Client: An isoleucine on one of the target's helices meets several binder side chains at once. The target is a stress-response A/B barrel domain-containing protein from leotiomyceta.

Its sequence: MPVYHIVLFRLKEGVTPAQLSAFSETAKGMVGKIPGLISLECGKPLPICLPRAHGFDMGLVAVLEKSDTVATYAIHPAHLEVHKLREELCDETLAYDLEF

The starting 84-residue minibinder: SRADRLRARFKAVAERAGLEYLAFAVLPDGPALNVYIFLADDDDDGVPRGTFKQRLDRPPTDGEILAILERAARELEAMRRRRQ

Structure prediction before any mutation:
């Protein structure tokens, strides 16, 4: 069964649009590098969501071919690059993997 | 794929040996396979804090898989203790 890998982020104060664009481009660039990573999108919540977003102000949804891909994704060097940017830009994350 | 089949064998041996807390990824490296093993509950926000890598140039036996798993478990636990 394929998997949605879902991550919500709380951004640090002072994160710029240029920094977010660089993060997004690096994250999307993992597609084609990590076996079993089918697609990935990231972006800001719609404004209507903000009162319910609990301070999470960026999100990422990746489609993984199967549950086994989660381990491959976790250790892959392309993901480690994205994780470094996440540490630089984000105070907190909330991650959730679901099969569909 | 042969990587998927090898991963499934590692999982099966780990389950029989009571090592279900280990997680696995298998990546091809030319004709070889690299097996990455880590503690499933020891990560920094989706990145394993420690990994054990084993290159396999030929298909392993189940006994060889068990030996690899036991070494990985010891090494990974030692890495975790040093961080505490």
């Amino acid at each position: 069964m394929p998997v949605y890998h879902i991550v919500l982020f709380r951004l640090k104060e002072g994160v710029t649009p240029a920094q977010l664009s660089a993060f997004s481009e690096t994250a999307k660039g993992m597609v084609g590098k990590i076996p079993g990573l089918i697609s990935l999108e990231c972006g800001k919540p719609l404004p209507i969501c903000l009162p319910r977003a609990h301070g999470f102000d960026m999100g990422l949804v990746a489609v993984l071919e199967k549950s086994d891909t989660v381990a491959t994704y976790a250790i892959h060097p392309a993901h480690l690059e994205v994780h470094k940017l996440r540490e630089e830009l984000c105070d907190e994350t909330l991650a959730y993997d679901l099969e569909f | 794929s042969r990587a998927d089949r090898l991963r499934a064998r590692f999982k099966a041996v780990a389950e029989r040996a009571g090592l279900e807390y280990l997680a696995f990824a298998v990546l091809p490296d030319g004709p070889a396979l690299n097996v990455y093993i880590f503690l499933a509950d020891d990560d920094d926000d989706g990145v394993p804090r420690g990994t054990f890598k084993q290159r396999l140039d030929r298909p392993p036996t189940d006994g060889e898989i068990l030996a690899i798993l036991e070494r990985a478990a010891r090494e990974l636990e030692a890495m975790r203790r040093r961080r505490q």

Consultant: That is target Ile75, touched by binder Ala25, Tyr36, Phe38 and Pro48. Every structure and binding verdict here comes from computation rather than measurement. Each variant is built on the running best and compared with it.

Client: What is the net effect of K53V on binding?

Consultant: None is predicted. Neither lysine nor valine at this third-strand position keeps contact with the target. The start remains the running best.

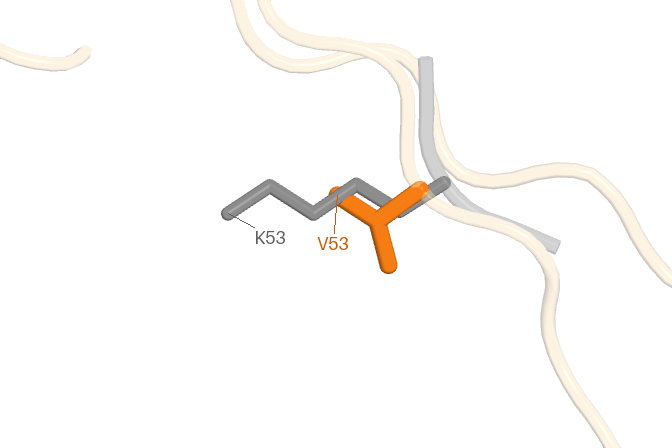
K53V, with the old side chain gray and the new orange; target residues, blue in close-ups, are too distant to appear. In every panel, a dashed line is a polar contact in that particular model; the text follows the consensus of the predictions, so the two can differ.

Client: After L27A and P48V, how well does it bind?

Consultant: Probably far less well. Binder Leu27 normally rests on target Pro35, and Pro48 on target Ala74 and Ile75. The variant has no reliable placement, and either mutation could be responsible.

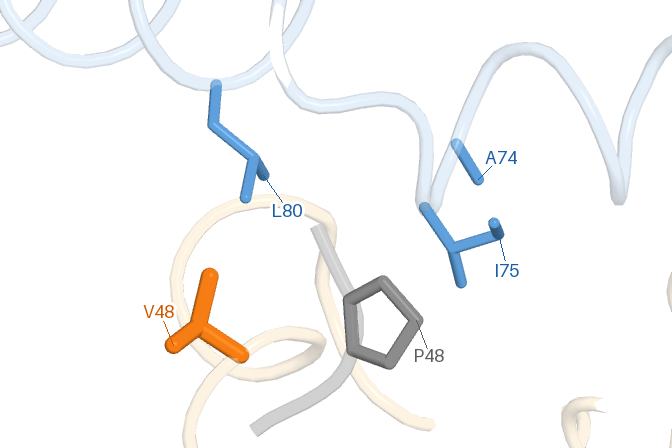
P48V overlaid on the earlier pose, beside target Ala74, Ile75 and Leu80.

Client: How do R7L and D44E look?

Consultant: Poor; predicted binding deteriorates. In the running best, binder Arg7 forms a salt bridge with target Asp68, while Asp44 has a backbone hydrogen bond to target His83. The variant's pose is too uncertain to show what goes amiss.

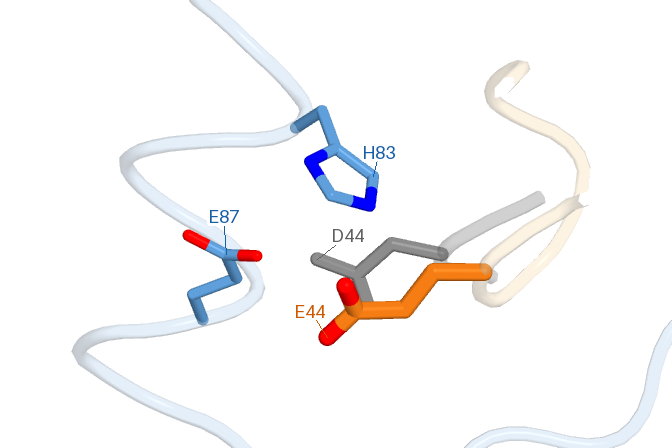
D44E beside target His83 and Glu87.

Client: Does F38S improve binding?

Consultant: No, predicted binding is much worse. Phe38, on the binder's second strand, covers target Ala71 and Ile75. With serine, no convincing complex emerges, presumably because a small polar group cannot replace that hydrophobic cover.

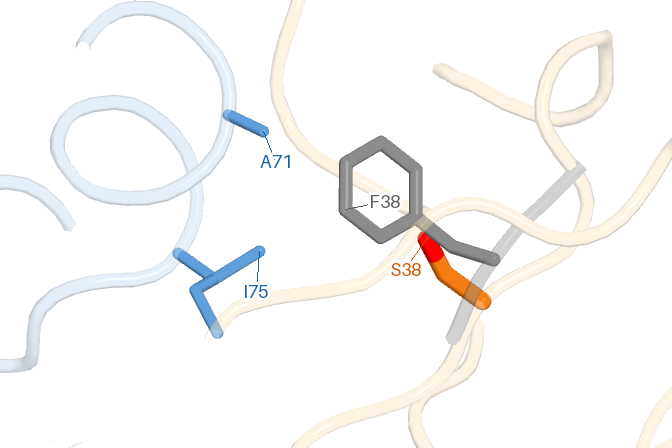
F38S beside target Ala71 and Ile75.

Client: What does F24V do overall?

Consultant: It brings a predicted gain and becomes the running best. Both side chains at this first-strand position only graze target Ala71, but binder Leu27 gains packing against target Ile75 and His76, suggesting an indirect benefit.

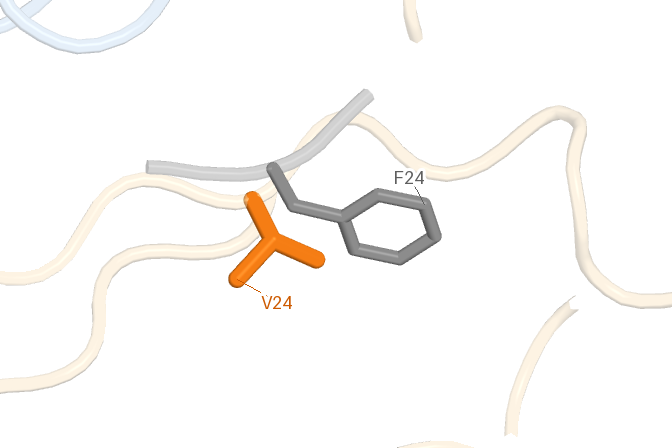
F24V, with no target residue near enough to draw.

Client: How well does it bind after R7A and Y36I?

Consultant: Probably about as well as before, so neither is kept. Ala7 gives up the salt bridge to target Asp68, while Ile36 packs against target Ile75 as tyrosine does. That bridge and the aromatic ring both seem dispensable.

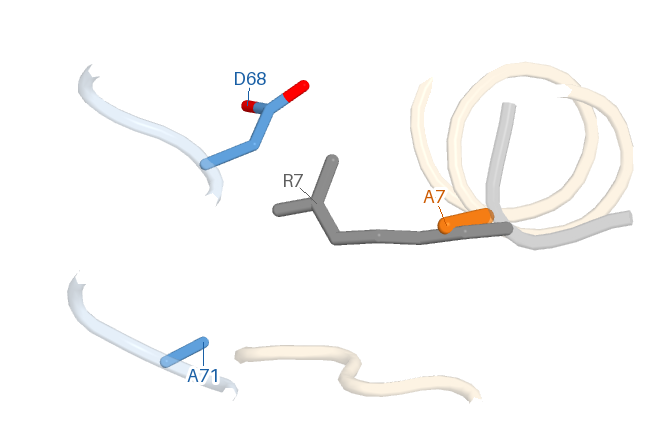
R7A beside target Asp68 and Ala71.

Client: How do V24W and A25I look?

Consultant: Very poor; predicted binding falls sharply, with no dependable pose. Binder Val24 only brushes the target, but Ala25 nestles against target Ala71, Thr72 and Ile75. Extra bulk at either position may prevent that close approach.

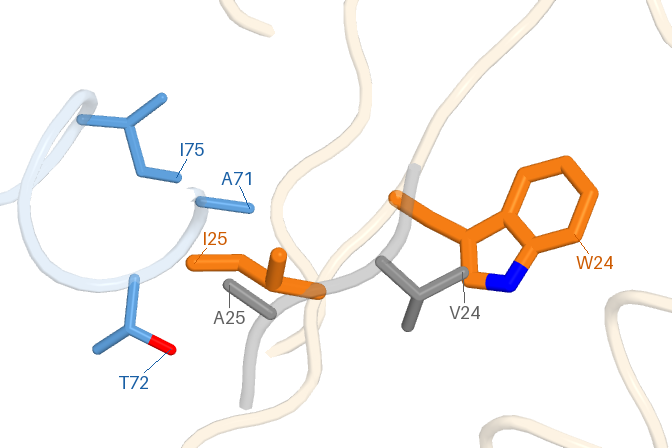
V24W and A25I beside target Ala71, Thr72 and Ile75.

Client: Does D57S help?

Consultant: No, it is predicted to be roughly neutral and is not kept. This binder loop position has no lasting target contact with either side chain.

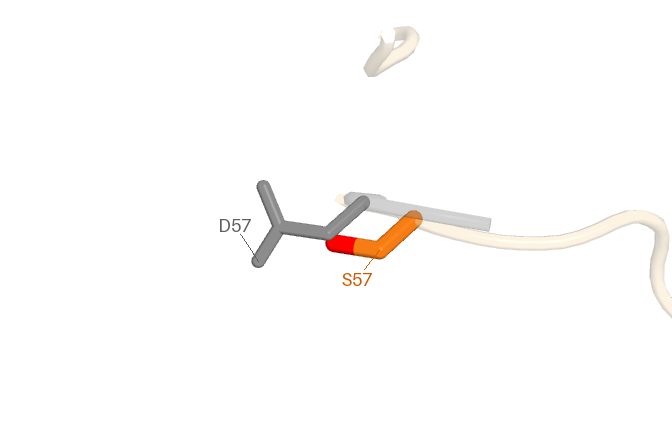
D57S, with no target residue within drawing range.

Client: What is the net effect of V47G?

Consultant: A large predicted loss. Binder Val47 reaches from a loop to target Leu80 and His83. Glycine removes that side chain and adds flexibility, which may explain why the variant cannot be placed reliably.

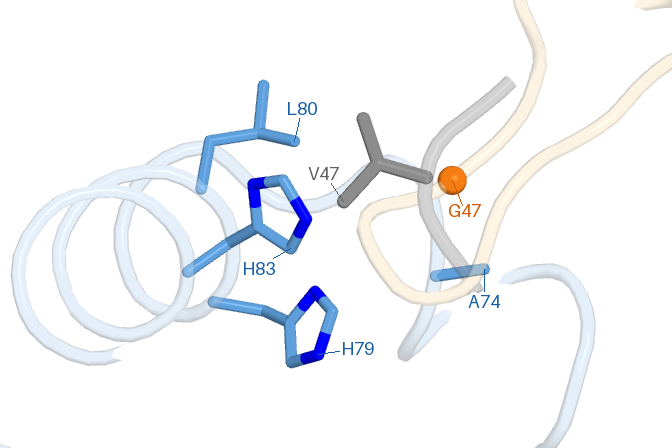
V47G beside target Ala74, His79, Leu80 and His83.

Client: After D43M, how well does it bind?

Consultant: Probably better, making this the running best. Binder Asp43 has no steady partner, whereas methionine lightly touches target Ala74. Nearby, binder Asp45 gains packing against target His83 and Thr93, so the loop may sit better.

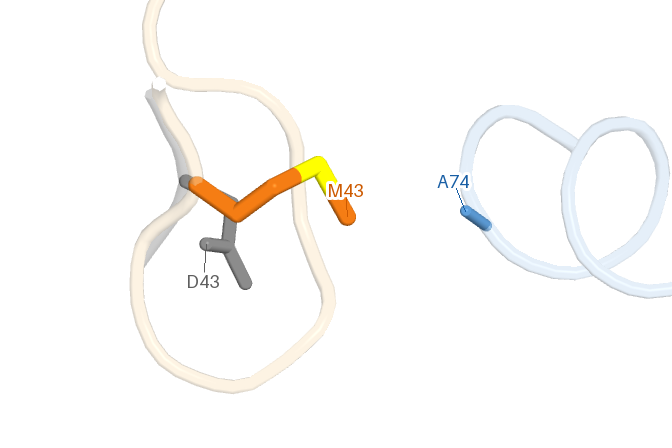
D43M beside target Ala74.

Client: How does D45Q look?

Consultant: Poor; modelled binding weakens. Binder Asp45 packs against target His83, Arg86 and Thr93, with a salt bridge to Arg86 and a hydrogen bond to Thr93. Glutamine merely skims them, and its longer side chain may fit awkwardly here.

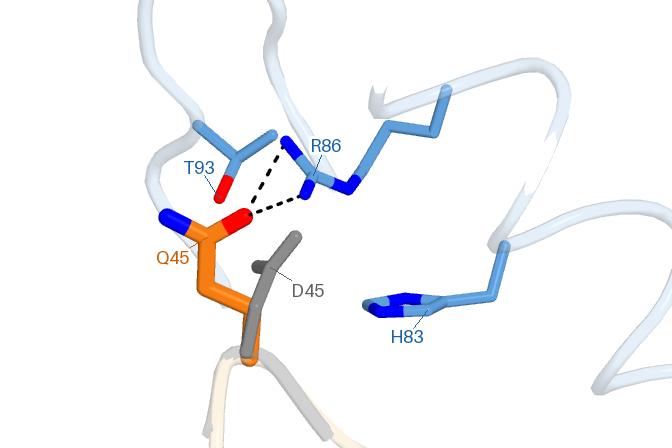
D45Q beside target His83, Arg86 and Thr93.

Client: Does L27V improve binding?

Consultant: No, it is predicted to make it worse. Leucine spans target Pro35, Ile75 and His76, while valine only grazes Thr72 and Ile75, apparently lacking the reach. Binder Asp45 also loses its packing against target His83.

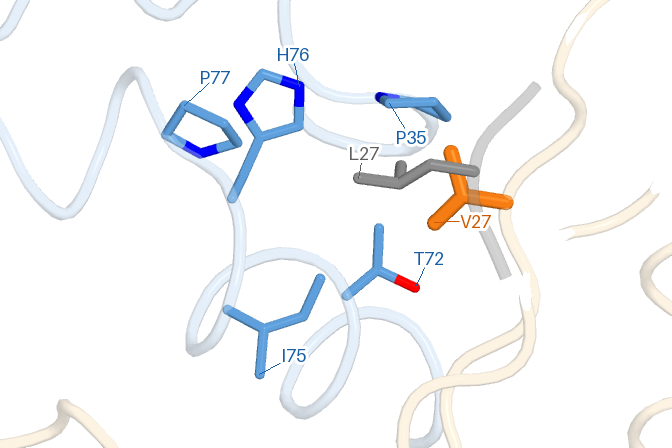
L27V beside target Pro35, Thr72, Ile75 and His76.

Client: What is the net result of A25L with V47A?

Consultant: A large loss in expected binding, and no trustworthy pose. Leucine may crowd target Ala71, Thr72 and Ile75, where Ala25 fits, while alanine may cover target Leu80 and His83 less well than Val47. Their effects cannot be separated.

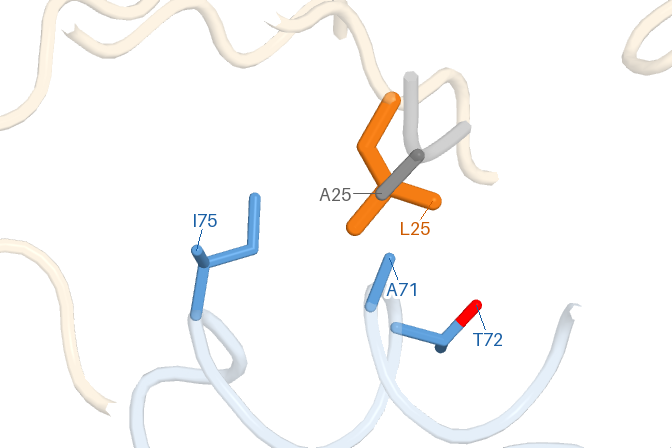
A25L beside target Ala71, Thr72 and Ile75.

Client: How well does it bind after A14V and D45G?

Consultant: Probably about as well as before, and neither is kept. Binder position 14, in the first helix, stays off the interface. Gly45 forfeits the bonds to target Arg86 and Thr93, and binder Ala25 loses its packing against target Thr72. The contacts don't explain why this costs so little.

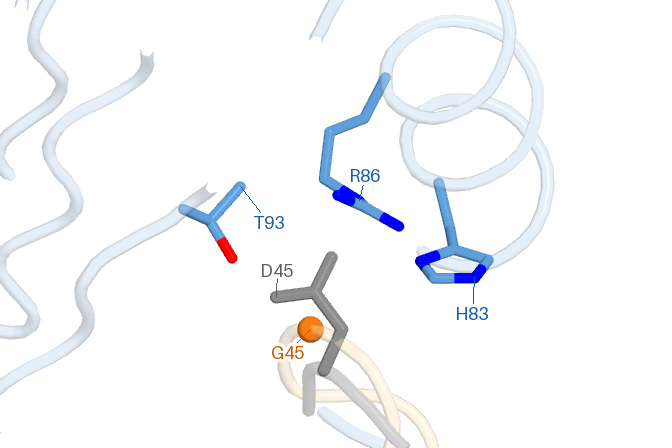
D45G beside target His83, Arg86 and Thr93.

Client: How does D45G look with K53V?

Consultant: Unremarkable, with predicted binding about unchanged, so the running best stands. Binder position 53 still has no partner, and Gly45 only brushes target His83, Arg86 and Thr93. Since glycine is tolerated again, glutamine's penalty probably involves more than a lost salt bridge.

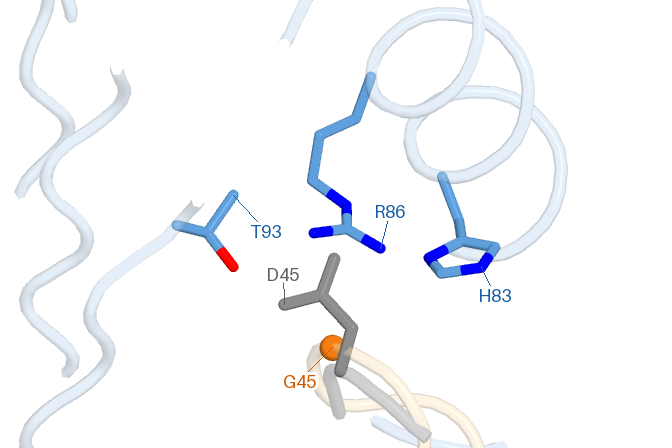
D45G with target His83, Arg86 and Thr93 drawn.

Client: Does D45G with G46D improve binding?

Consultant: Yes, by a large predicted margin, and both enter the running best. Binder Gly46 barely reaches target Ala74 and His79, whereas Asp46 packs against and hydrogen-bonds to target His5 and His79. Gly45 grazes target Thr93 and Ala95, and binder Asp44 takes over the bridge to target Arg86. A carboxylate suits histidine donors, so Asp46 is the likely driver, though it may need the neighbouring glycine.

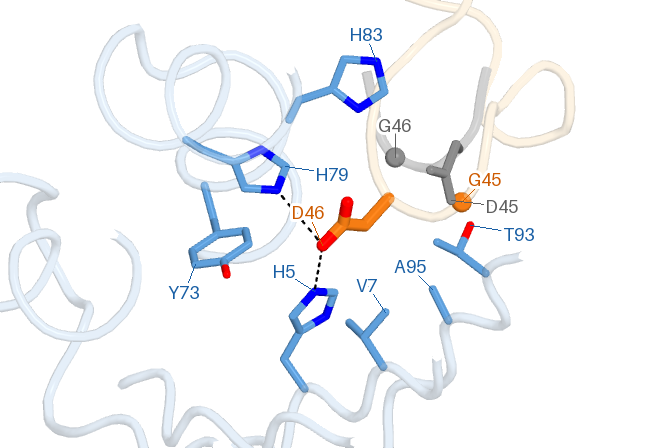
D45G and G46D beside target His5, His79, His83, Thr93 and Ala95.

Client: What is the net effect of L27V with P48V?

Consultant: A large predicted loss, leaving the pose unresolved. In the running best, Leu27 lies against target Ile75 and His76, and Pro48 against Ala74 and Ile75. Valine at 27 already fares poorly alone, and removing proline may also loosen the loop.

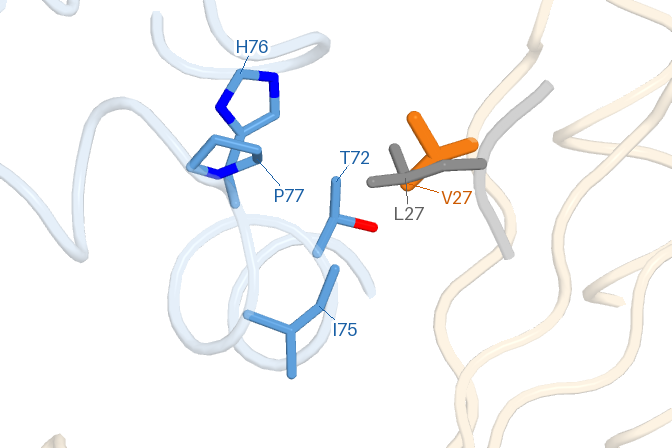
L27V beside target Thr72, Ile75, His76 and Pro77.

Client: After R7L and V47Y, how well does it bind?

Consultant: Probably better, and both are kept. Leu7 still touches target Asp68, without the salt bridge. Tyr47 retains valine's partners, target His79, Leu80 and His83, and binder Phe38 gains contact with target Ala74. An aromatic ring may suit those histidines, but neither mutation is tested alone.

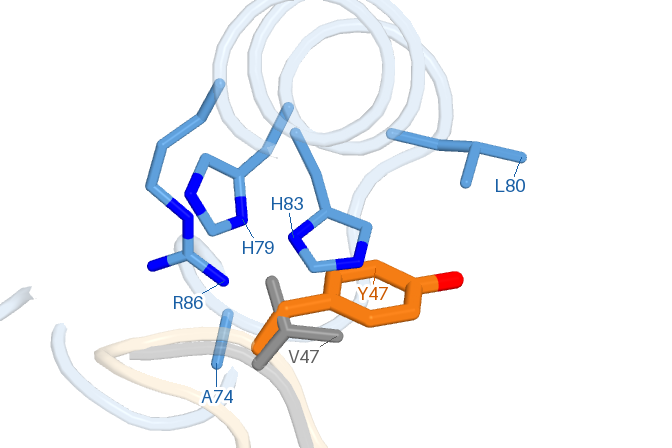
V47Y beside target His79, Leu80 and His83.

Client: Which design is best overall?

Consultant: That last variant, predicted to bind far better than the start, with a confidently modelled interface. It carries R7L, F24V, D43M, D45G, G46D and V47Y.

Its sequence: SRADRLLARFKAVAERAGLEYLAVAVLPDGPALNVYIFLADDMDGDYPRGTFKQRLDRPPTDGEILAILERAARELEAMRRRRQ

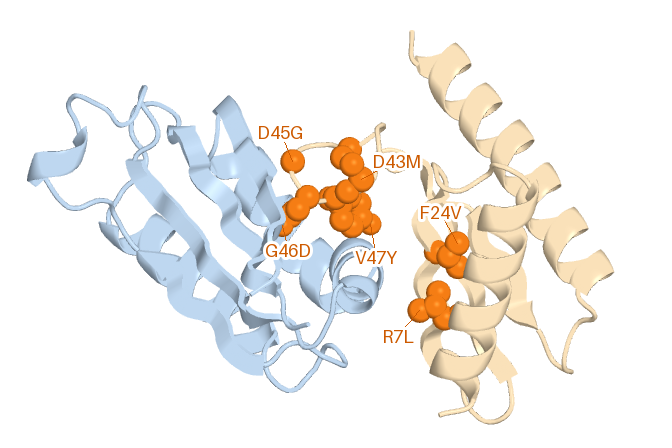
The final complex, with the target pale blue, the binder pale orange and side chains that differ from the start as orange spheres.

Client: What does this target want from a binder?

Consultant: The predictions favor hydrophobic cover around target Ile75: phenylalanine at binder position 38, leucine's reach at 27 and, judging only from paired mutations, a small alanine at 25 and proline at 48. In the binder's loop, they favor aspartate at 46 facing target His5 and His79, glycine at 45, and valine or tyrosine at 47 against target Leu80 and His83. Binder Val24 and Met43 seem to help indirectly.

Binder Asp4, Lys11 and Asp44 form salt bridges with target Lys66, Asp68 and Arg86 respectively, though the bridges from positions 7 and 45 appear expendable. The predictions argue against serine at 38, glycine at 47, valine at 27, glutamine at 45, and enlarging 24 and 25 together.